Biochemist: The target is the multiple antibiotic resistance protein MarR from Stappiaceae, possibly just one domain of it: MTGNLKDRHFPDVMECWARLQRSSGAVLSRVEVRLKAEGFPPLGWYDVLLELRRADGVGLRPVDIEKRMLLAQYNVSRLIERLVGASYVDKRRAPDDGRGVMIFLRPEGEALLERMWPVYREAVETEFAAHLDDEEAETLWKLLGKLLP

The starting binder is an antibody Fv: VH: DVQLQESGPSLVKPSQTLSLTCSVTGDSVGEKQWSWIRKFPGNRLEYMGYVAPFGLILYNPSLKSRISITRDTSKNQYYLDLNSVTTEDTATYYCANGNLEYWGQGTLVTVSA VL: DIVLTQSPATLSVTPGNSVSLSCRASQSISTYLHWYQQKSHESPRLLIKFADELESGIPSRFSGSGSGTDFTLSINSVETEDFGMYFCQQSKTKLYTFGGGTKLEIK

Folding the sequences together gives this model.
């Protein structure tokens, strides 16, 4: 787009890139603050437990949990150890690998998911969705979709 | 090396509150699930309940109005309070971790007049 | 509550012989069944977890089997230190429950 001075002052692609990173980080941080204020663990806990529930009792290897997680920045092995210690998941031997493990959701983990969901949903509504109308949200969804395989 | 040790009175009068402490070394009371179990005369074991991180607590329904399990993370201890005891609460009381792999030595509590 | 029924209540055995102890659940618990030994004046000691996983440091003469509602603890060539009480415990539900125990005693 050329032809007027207002278009020439629009931020370049590097500034758009930076804004994407900063807004994602800032919104995530505010959501995590709301969860912590209600006495809940970080979203990485929710992320692991949700993927185990989606596996519907079959169990997942740690590598499969990592591939499924929304939040890629967690150390999955350390996170699983904390979940086992709190008895939200069980760690069992993998059937075809003597040194491998399978992770299973416990009823306590299911209960934690159920308790966290209303707070998490409200946090996302407040910190993300409330800043956008329906048309803006649809546009954002389409634009971000172009960046995904 | 996780170690658990129960402490508290060995004799409690009926209608009083039984209060026990579990001292934990080698692990974190605040970050994991911790349990109370009792063994009655005649070798019957009963799981009493647990405390876990992020506000998760379980009490055996047979005890729900009488039992409280709390913790003090600064002392790395957790506690059992059992109200309104009767002679039927006479048992050996154990603390243990969440998956019952590590147990305290147990403490016999007798409820008698 | 899930009821665990252990049989027999008492089992007399001569050292060197092999024995099997039974635990039956009132409903399916998959493989969420664990076995403990308790000797006089001691705390329970975990032997087998998840029906068949031998706990570290437990002698290989102990083994477990079963799934669903029927479970077995086997002791191959019983030794004198094996006498005592044996309990099963389920972890399928939040409220753990224990079996009534089997006393293993010298014949």
């Amino acid at each position: 787009m050329t032809g007027n001075l207002k278009d020439r002052h629009f931020p370049d692609v590097m500034e758009c890139w930076a804004r994407l990173q900063r807004s994602s980080g800032a919104v995530l941080s505010r959501v995590e603050v709301r969860l912590k204020a209600e006495g809940f663990p970080p979203l990485g806990w929710y992320d692991v437990l949700l993927e185990l529930r989606r596996a519907d009792g079959v169990g997942l290897r740690p590598v499969d949990i990592e591939k499924r997680m929304l939040l890629a920045q967690y150390n999955v092995s350390r996170l699983i150890e904390r979940l086992v210690g709190a008895s939200y998941v069980d760690k069992r031997r993998a059937p075809d690998d003597g040194r491998g493990v399978m992770i299973f959701l416990r009823p306590e983990g299911e209960a934690l998911l159920e308790r966290m969901w209303p707070v998490y949903r409200e946090a996302v509504e407040t910190e993300f969705a409330a800043h956008l109308d329906d048309e803006e949200a649809e546009t954002l969804w389409k634009l971000l979709g172009k960046l995904l395989p | 090396d996780v170690q658990l040790q129960e402490s508290g009175p060995s004799l409690v009068k009926p209608s009083q509150t039984l209060s026990l402490t579990c001292s934990v070394t080698g692990d974190s009371v605040g970050e994991k699930q911790w349990s109370w179990i009792r063994k009655f005369p005649g070798n019957r074991l009963e799981y009493m309940g647990y405390v876990a991180p992020f506000g998760l607590i379980l009490y055996n329904p047979s005890l729900k109005s009488r039992i409280s399990i709390t913790r003090d993370t600064s002392k790395n201890q957790y506690y059992l309070d059992l109200n309104s005891v009767t002679t039927e609460d006479t048992a050996t009381y154990y603390c243990a971790n969440g998956n019952l792999e590590y147990w305290g030595q147990g403490t016999l509590v007798t409820v008698s007049a | 509550d899930i009821v665990l029924t252990q049989s027999p209540a008492t089992l007399s055995v001569t050292p060197g012989n092999s024995v099997s102890l039974s635990c039956r659940a009132s409903q399916s618990i998959s493989t969420y069944l664990h076995w403990y030994q308790q000797k006089s004046h001691e705390s329970p000691r975990l032997l087998i977890k998840f029906a068949d996983e031998l706990e570290s440091g437990i002698p290989s003469r102990f083994s477990g089997s079963g799934s669903g509602t029927d479970f077995t603890l086997s002791i191959n060539s019983v030794e004198t230190e094996d006498f005592g009480m044996y309990f099963c415990q389920q972890s399928k539900t939040k409220l753990y429950t224990f079996g009534g125990g089997t006393k293993l005693e010298i014949k």

Where do they meet?

Structural biologist: Every structure and every effect on binding here is a computer prediction, not a measurement. H: and L: mark the heavy and light chains, each numbered sequentially, and unprefixed residues are the target's.

The heavy chain covers a helix end and loop from Gly85 to Tyr88, a hydrophobic patch of Phe40, Pro41 and Trp45, and the helix carrying Glu108 and Arg115. The light chain meets a charged strand bearing Asp90, Arg92 and Arg93, and reaches Arg106 through Glu108. This design is our initial reference, meaning the best so far.

Biochemist: Judge the H:Leu56 to Ile variant: does binding drop?

Structural biologist: No, it is predicted to hold steady, so the reference stays. In CDR-H2, leucine rests against Tyr88 and Glu108. Isoleucine keeps Tyr88 and trades Glu108 for Ala111 and Leu112, natural partners for a hydrocarbon side chain. Meanwhile, H:Tyr50 loses its hydrogen bond to Glu108.

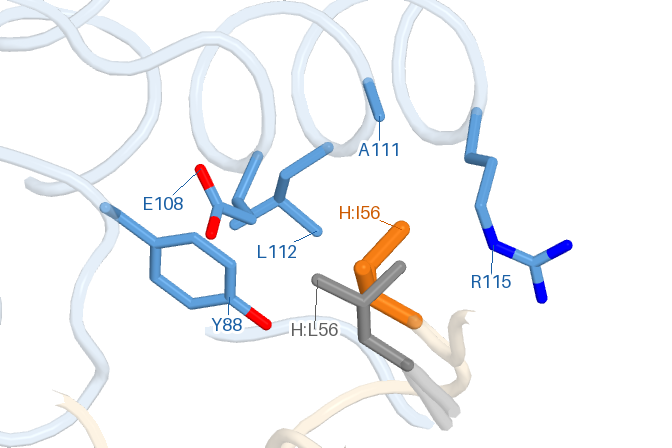
H:Leu56 to Ile, old side chain gray and new orange, with target residues including Tyr88, Glu108, Ala111 and Leu112 in blue. Throughout, dashed lines are the polar contacts of just the one model drawn; the discussion ignores those that don't recur across predictions.

Biochemist: Is the binder improved by L:Phe50 to Tyr?

Structural biologist: It appears not; predicted binding is unchanged. This CDR-L2 ring lies against Asp90 and Arg92 either way. The hydroxyl adds a hydrogen bond to Asp90, but may only repay the cost of displacing water. We keep phenylalanine.

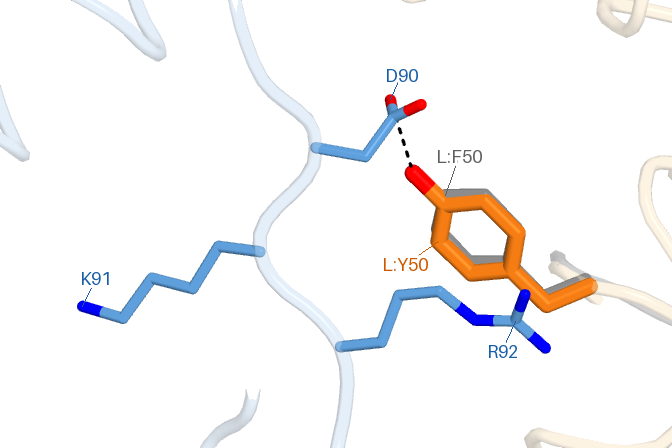
L:Phe50 to Tyr beside Asp90, Lys91 and Arg92.

Biochemist: Can I order H:Glu31 to Ser with L:Tyr32 to Lys without risking binding?

Structural biologist: No, predicted binding falls sharply, and the complex has no reliable pose. H:Glu31 in CDR-H1 only grazes Gly85 and Ala86, while L:Tyr32 in CDR-L1 brushes Asp90, Arg92 and Phe104. Losing an acid and adding a lysine could be unwelcome near the target's arginines, but neither mutation can be singled out.

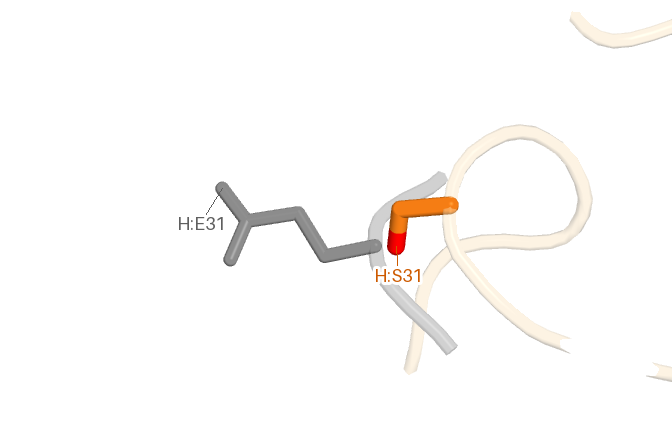
H:Glu31 to Ser, with no target residue near enough to draw.

Biochemist: Does binding drop with L:Glu53 to Gln plus L:Tyr96 to Trp?

Structural biologist: Yes, steeply in the prediction, which again cannot place the binder with confidence. L:Glu53 in CDR-L2 lies against Arg93, and glutamine removes a complementary charge. L:Tyr96 in CDR-L3 just reaches Arg106, and tryptophan may be too bulky there. Either or both could be responsible.

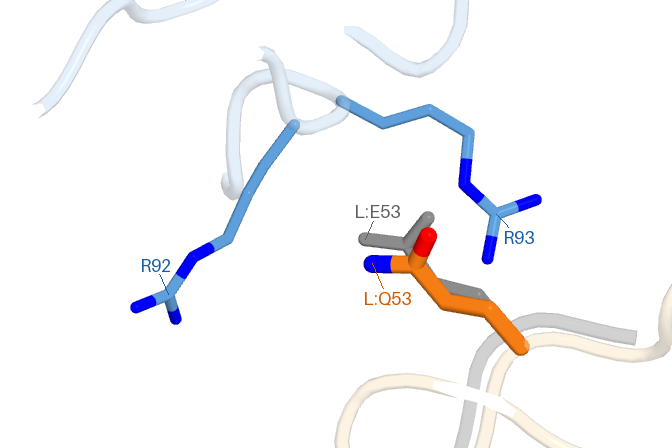
L:Glu53 to Gln near Arg92 and Arg93.

Biochemist: Is H:Tyr50 to Arg an improvement?

Structural biologist: It appears not; predicted binding is far worse. This CDR-H2 tyrosine leans on Glu108 and hydrogen-bonds to it. Arginine could in principle form a salt bridge, yet no dependable pose emerges. Perhaps the position needs a ring to support the surrounding loops.

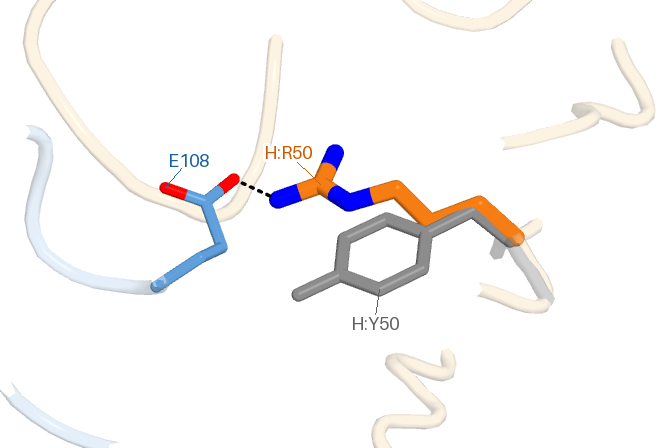
H:Tyr50 to Arg beside Glu108.

Biochemist: Could I safely order H:Tyr50 to Phe?

Structural biologist: Yes, binding is expected to improve, and this becomes the reference. The ring still presses against Glu108, while the hydrogen bond goes with the hydroxyl. That bond seems dispensable, though the contacts don't explain the gain.

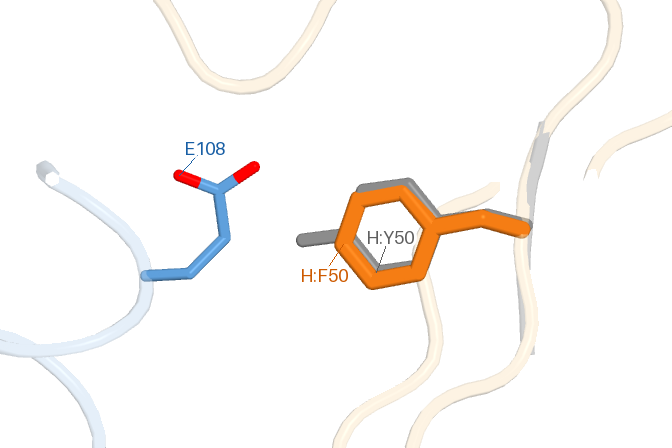
H:Tyr50 to Phe beside Glu108.

Biochemist: Judge H:Glu31 to Asp together with L:Ser91 to Gly: does binding drop?

Structural biologist: Yes, the predicted drop is large, so neither is kept. The shorter acid still skims Arg82 and Ala86, losing only a faint touch on Gly85. In CDR-L3, glycine retains serine's backbone hydrogen bond to Arg106. It might loosen the loop, but the contacts explain little, and the two mutations cannot be separated.

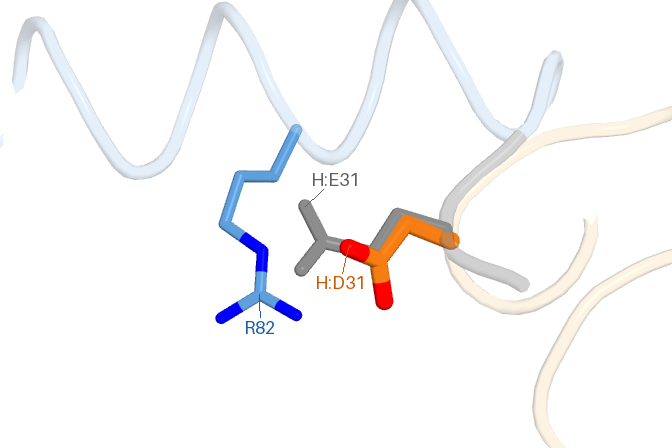
H:Glu31 to Asp near Arg82.

Biochemist: With H:Phe50 in place, is the binder improved by H:Leu56 to Ile?

Structural biologist: It appears so; predicted binding rises, and we have a new reference. Isoleucine again holds Tyr88 and swaps Glu108 for Ala111 and Leu112. This time the backbone of H:Gly55 gains a hydrogen bond to Arg115, and position H:50 has no hydrogen bond to lose. A mutation's value can apparently depend on its neighbours.

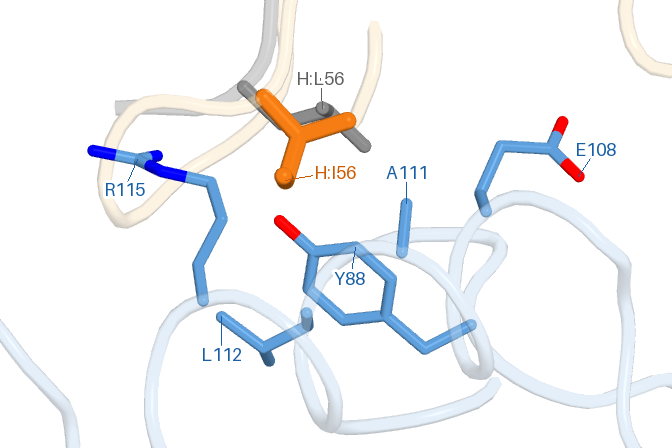
H:Leu56 to Ile among Tyr88, Glu108, Ala111, Leu112 and Arg115.

Biochemist: Can I order H:Ile56 to Ser without losing binding?

Structural biologist: Yes, predicted binding improves, making this the reference. Serine keeps only Tyr88, giving up Ala111 and Leu112, and the bond from H:Gly55 to Arg115 disappears. However, H:Gln33 in CDR-H1 gains a hydrogen bond to Ser87. A small polar side chain may let the heavy chain settle more comfortably.

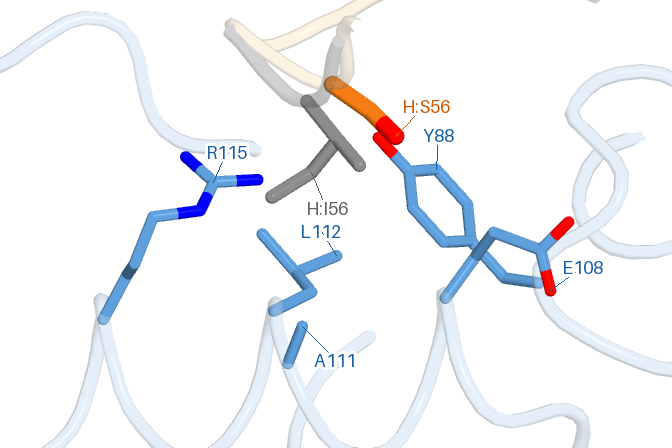
H:Ile56 to Ser among Tyr88, Glu108, Ala111, Leu112 and Arg115.

Biochemist: Does binding drop with H:Phe54 to Tyr and L:Tyr96 to Phe?

Structural biologist: No, it holds steady in the prediction, and the reference stands. Either ring at H:54 in CDR-H2 nestles against Phe40, Pro41 and Trp45, with the backbone bonded to Arg115. Either ring at L:96 scarcely meets Arg106. Neither hydroxyl seems to matter much, though they change together.

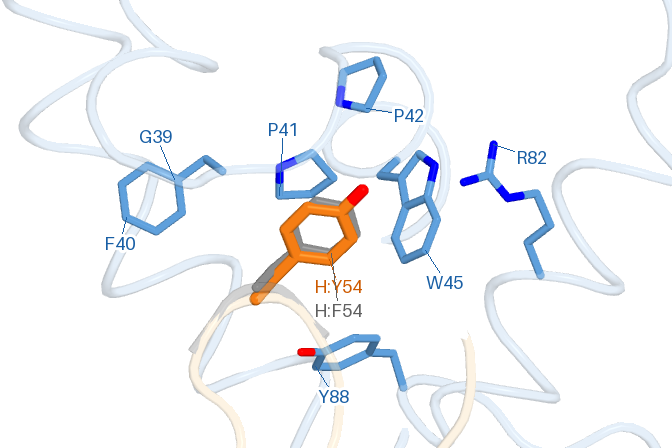
H:Phe54 to Tyr with nearby residues including Phe40, Pro41 and Trp45.

Biochemist: Is the binder improved by L:Ser91 to Asn?

Structural biologist: It appears not; predicted binding stays level, so serine remains. Both residues bond to Arg106 through their backbone, and the amide side chain finds no additional partner.

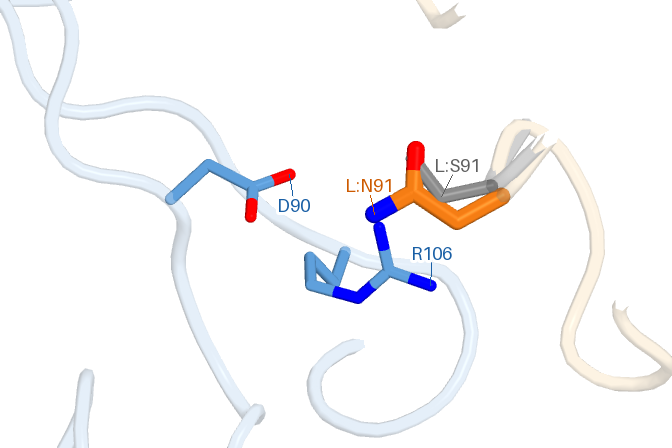
L:Ser91 to Asn near Asp90 and Arg106.

Biochemist: Can I safely order H:Phe50 back to Tyr?

Structural biologist: Yes, binding is expected to hold steady, though we keep phenylalanine. Both rings rest on Glu108, and the restored hydroxyl forms no hydrogen bond to it. Phenylalanine's earlier advantage seems to depend on context, since H:56 is now serine.

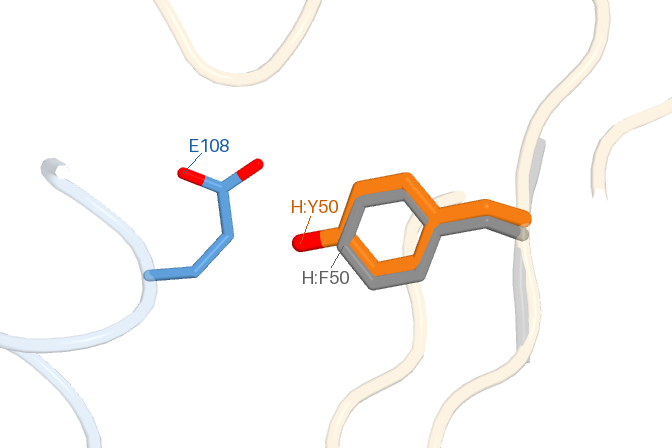
H:Phe50 to Tyr beside Glu108.

Biochemist: Judge L:Asp52 to Glu: does binding drop?

Structural biologist: No, predicted binding is about the same, and aspartate stays. In the reference, this CDR-L2 residue forms a salt bridge with Arg93, whereas the longer glutamate makes no lasting target contact. The bridge may be worth little, as often happens when water competes for the charges.

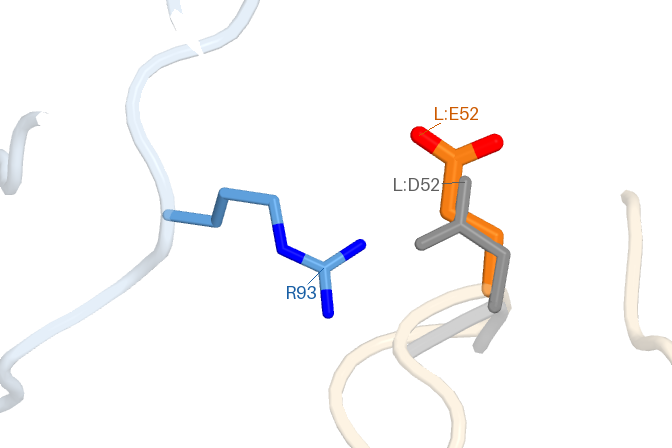
L:Asp52 to Glu near Arg93.

Biochemist: Is the binder improved by L:Ser91 to Arg with L:Tyr96 to Ala?

Structural biologist: It appears so; predicted binding climbs, and the pair enters the reference. Arginine keeps the backbone bond to Arg106 and lies against that residue despite their like charges. It adds a hydrogen bond to Ser87 and a salt bridge with Glu108. H:Gln33 switches its side-chain bond from Ser87 to Glu108, and the backbone of L:Thr93 gains a bond to Arg106.

Alanine gives up tyrosine's slight contact with Arg106. It may make room for the arginine, but the credit belongs to the pair.

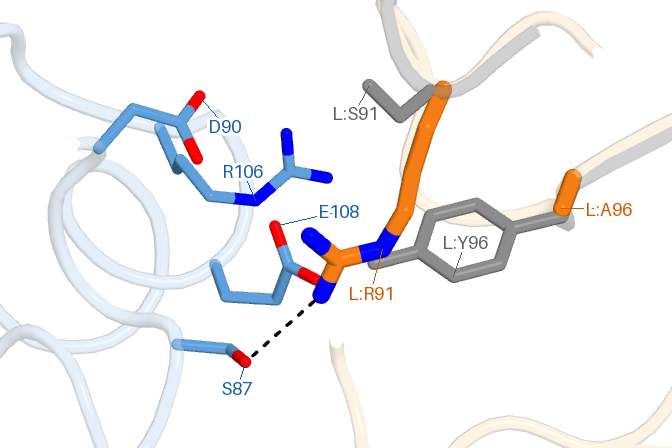
L:Ser91 to Arg and L:Tyr96 to Ala near Ser87, Asp90, Arg106 and Glu108.

Biochemist: Can I order H:Ser56 to Phe without risking binding?

Structural biologist: No, predicted binding drops, so serine stays. The ring leaves Tyr88 for Glu108 and Ala111. H:Gln33 loses its bond to Glu108, and the salt bridge from L:Asp52 to Arg93 also goes. Bulk here may nudge the whole Fv, which fits serine outdoing isoleucine.

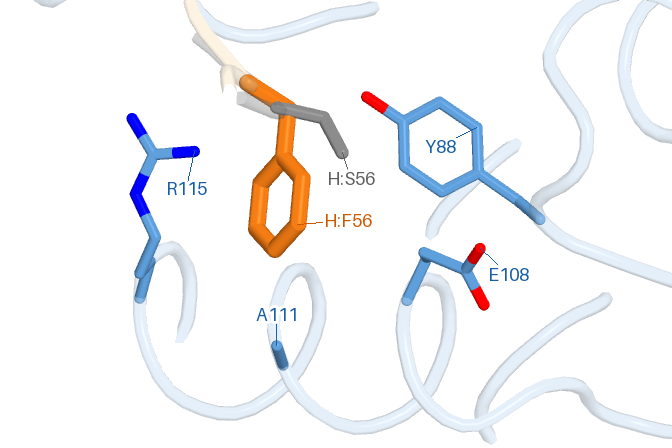
H:Ser56 to Phe among Tyr88, Glu108, Ala111 and Arg115.

Biochemist: Does binding drop with L:Arg91 to Tyr?

Structural biologist: Yes, it is predicted to weaken, and arginine remains. Tyrosine still lies against Arg106 and keeps the backbone bond, but loses the Ser87 hydrogen bond and the Glu108 salt bridge. H:Gln33 regains Ser87, apparently without making up the difference. With L:Ala96 present, arginine's polar contacts seem to outweigh any repulsion from Arg106.

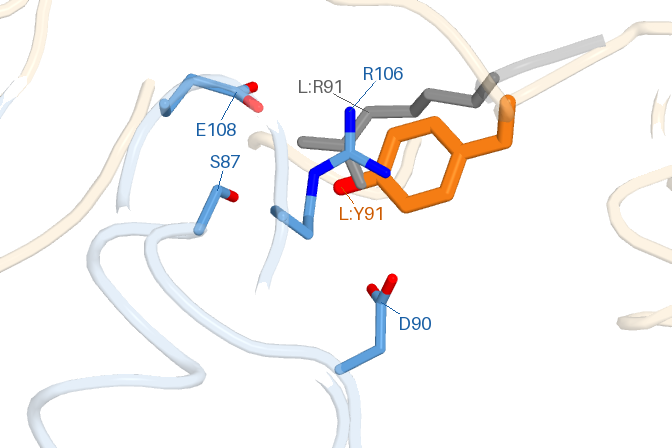
L:Arg91 to Tyr near Ser87, Asp90, Arg106 and Glu108.

Biochemist: Is the binder improved by H:Ala52 to Val?

Structural biologist: It appears not; predicted binding is far worse. This CDR-H2 alanine hardly reaches Ala86, while valine presses against both Ala86 and Tyr88. The backbone of H:Gly55 gains a bond to Tyr88, and H:Gln33 moves from Glu108 to Ser87. But H:Phe50 comes off Glu108, and H:Ser56 comes off Tyr88. The branched side chain probably acts as a wedge, so the reference keeps alanine.

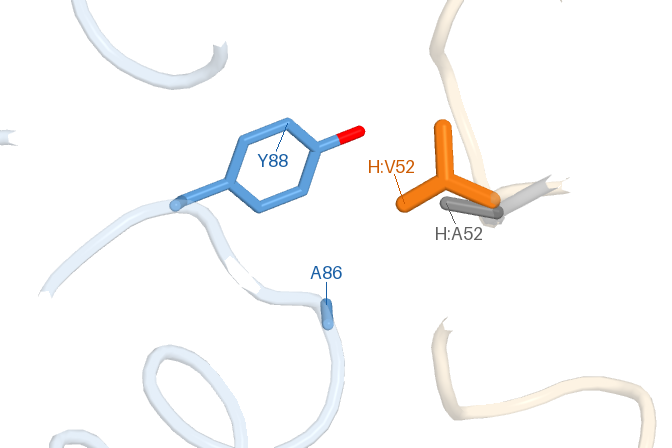
H:Ala52 to Val beside Ala86 and Tyr88.

Biochemist: Which design is best overall?

Structural biologist: The one carrying H:Tyr50 to Phe, H:Leu56 to Ser, L:Ser91 to Arg and L:Tyr96 to Ala. Its modelled interface is confident, and it is predicted to bind far better than the starting design: VH: DVQLQESGPSLVKPSQTLSLTCSVTGDSVGEKQWSWIRKFPGNRLEYMGFVAPFGSILYNPSLKSRISITRDTSKNQYYLDLNSVTTEDTATYYCANGNLEYWGQGTLVTVSA VL: DIVLTQSPATLSVTPGNSVSLSCRASQSISTYLHWYQQKSHESPRLLIKFADELESGIPSRFSGSGSGTDFTLSINSVETEDFGMYFCQQRKTKLATFGGGTKLEIK

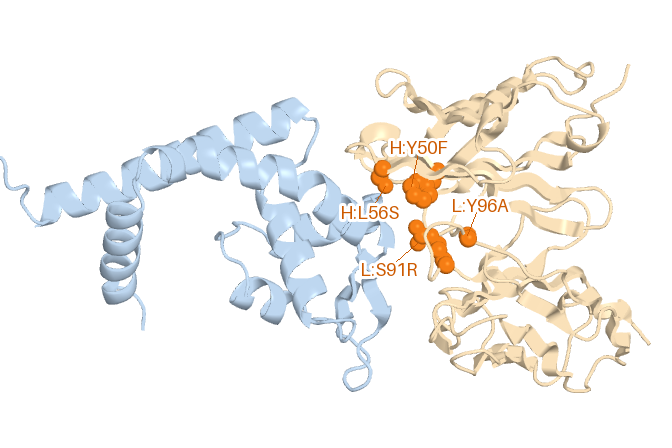
The whole final complex, target pale blue and binder pale orange, with side chains that differ from the start as orange spheres.

Biochemist: What does this target want from a binder?

Structural biologist: The predictions favor a network around Ser87, Arg106 and Glu108. That means arginine at L:91 paired with alanine at L:96, glutamine at H:33, and an aromatic ring at H:50, with L:Thr93 and L:Lys94 alongside. They also favor small side chains facing Ala86 and Tyr88: alanine at H:52 and serine at H:56.

A ring at H:54 covers Phe40, Pro41 and Trp45, while H:Lys32 and H:Pro53, never varied, sit against Gly85 and Ala86. Along the charged strand, L:Thr31 bonds to Arg92, either phenylalanine or tyrosine serves at L:50, and L:Asp52 and L:Glu53 face Arg93.

The predictions argue against bulk at H:52 or H:56, arginine at H:50, and trading L:Arg91 for tyrosine. Treat H:Glu31, L:Tyr32 and L:Glu53 cautiously, along with glycine at L:91 and tryptophan at L:96, since those large predicted losses come only from paired mutations. An added contact seems to help only when the rest of the interface can accommodate it.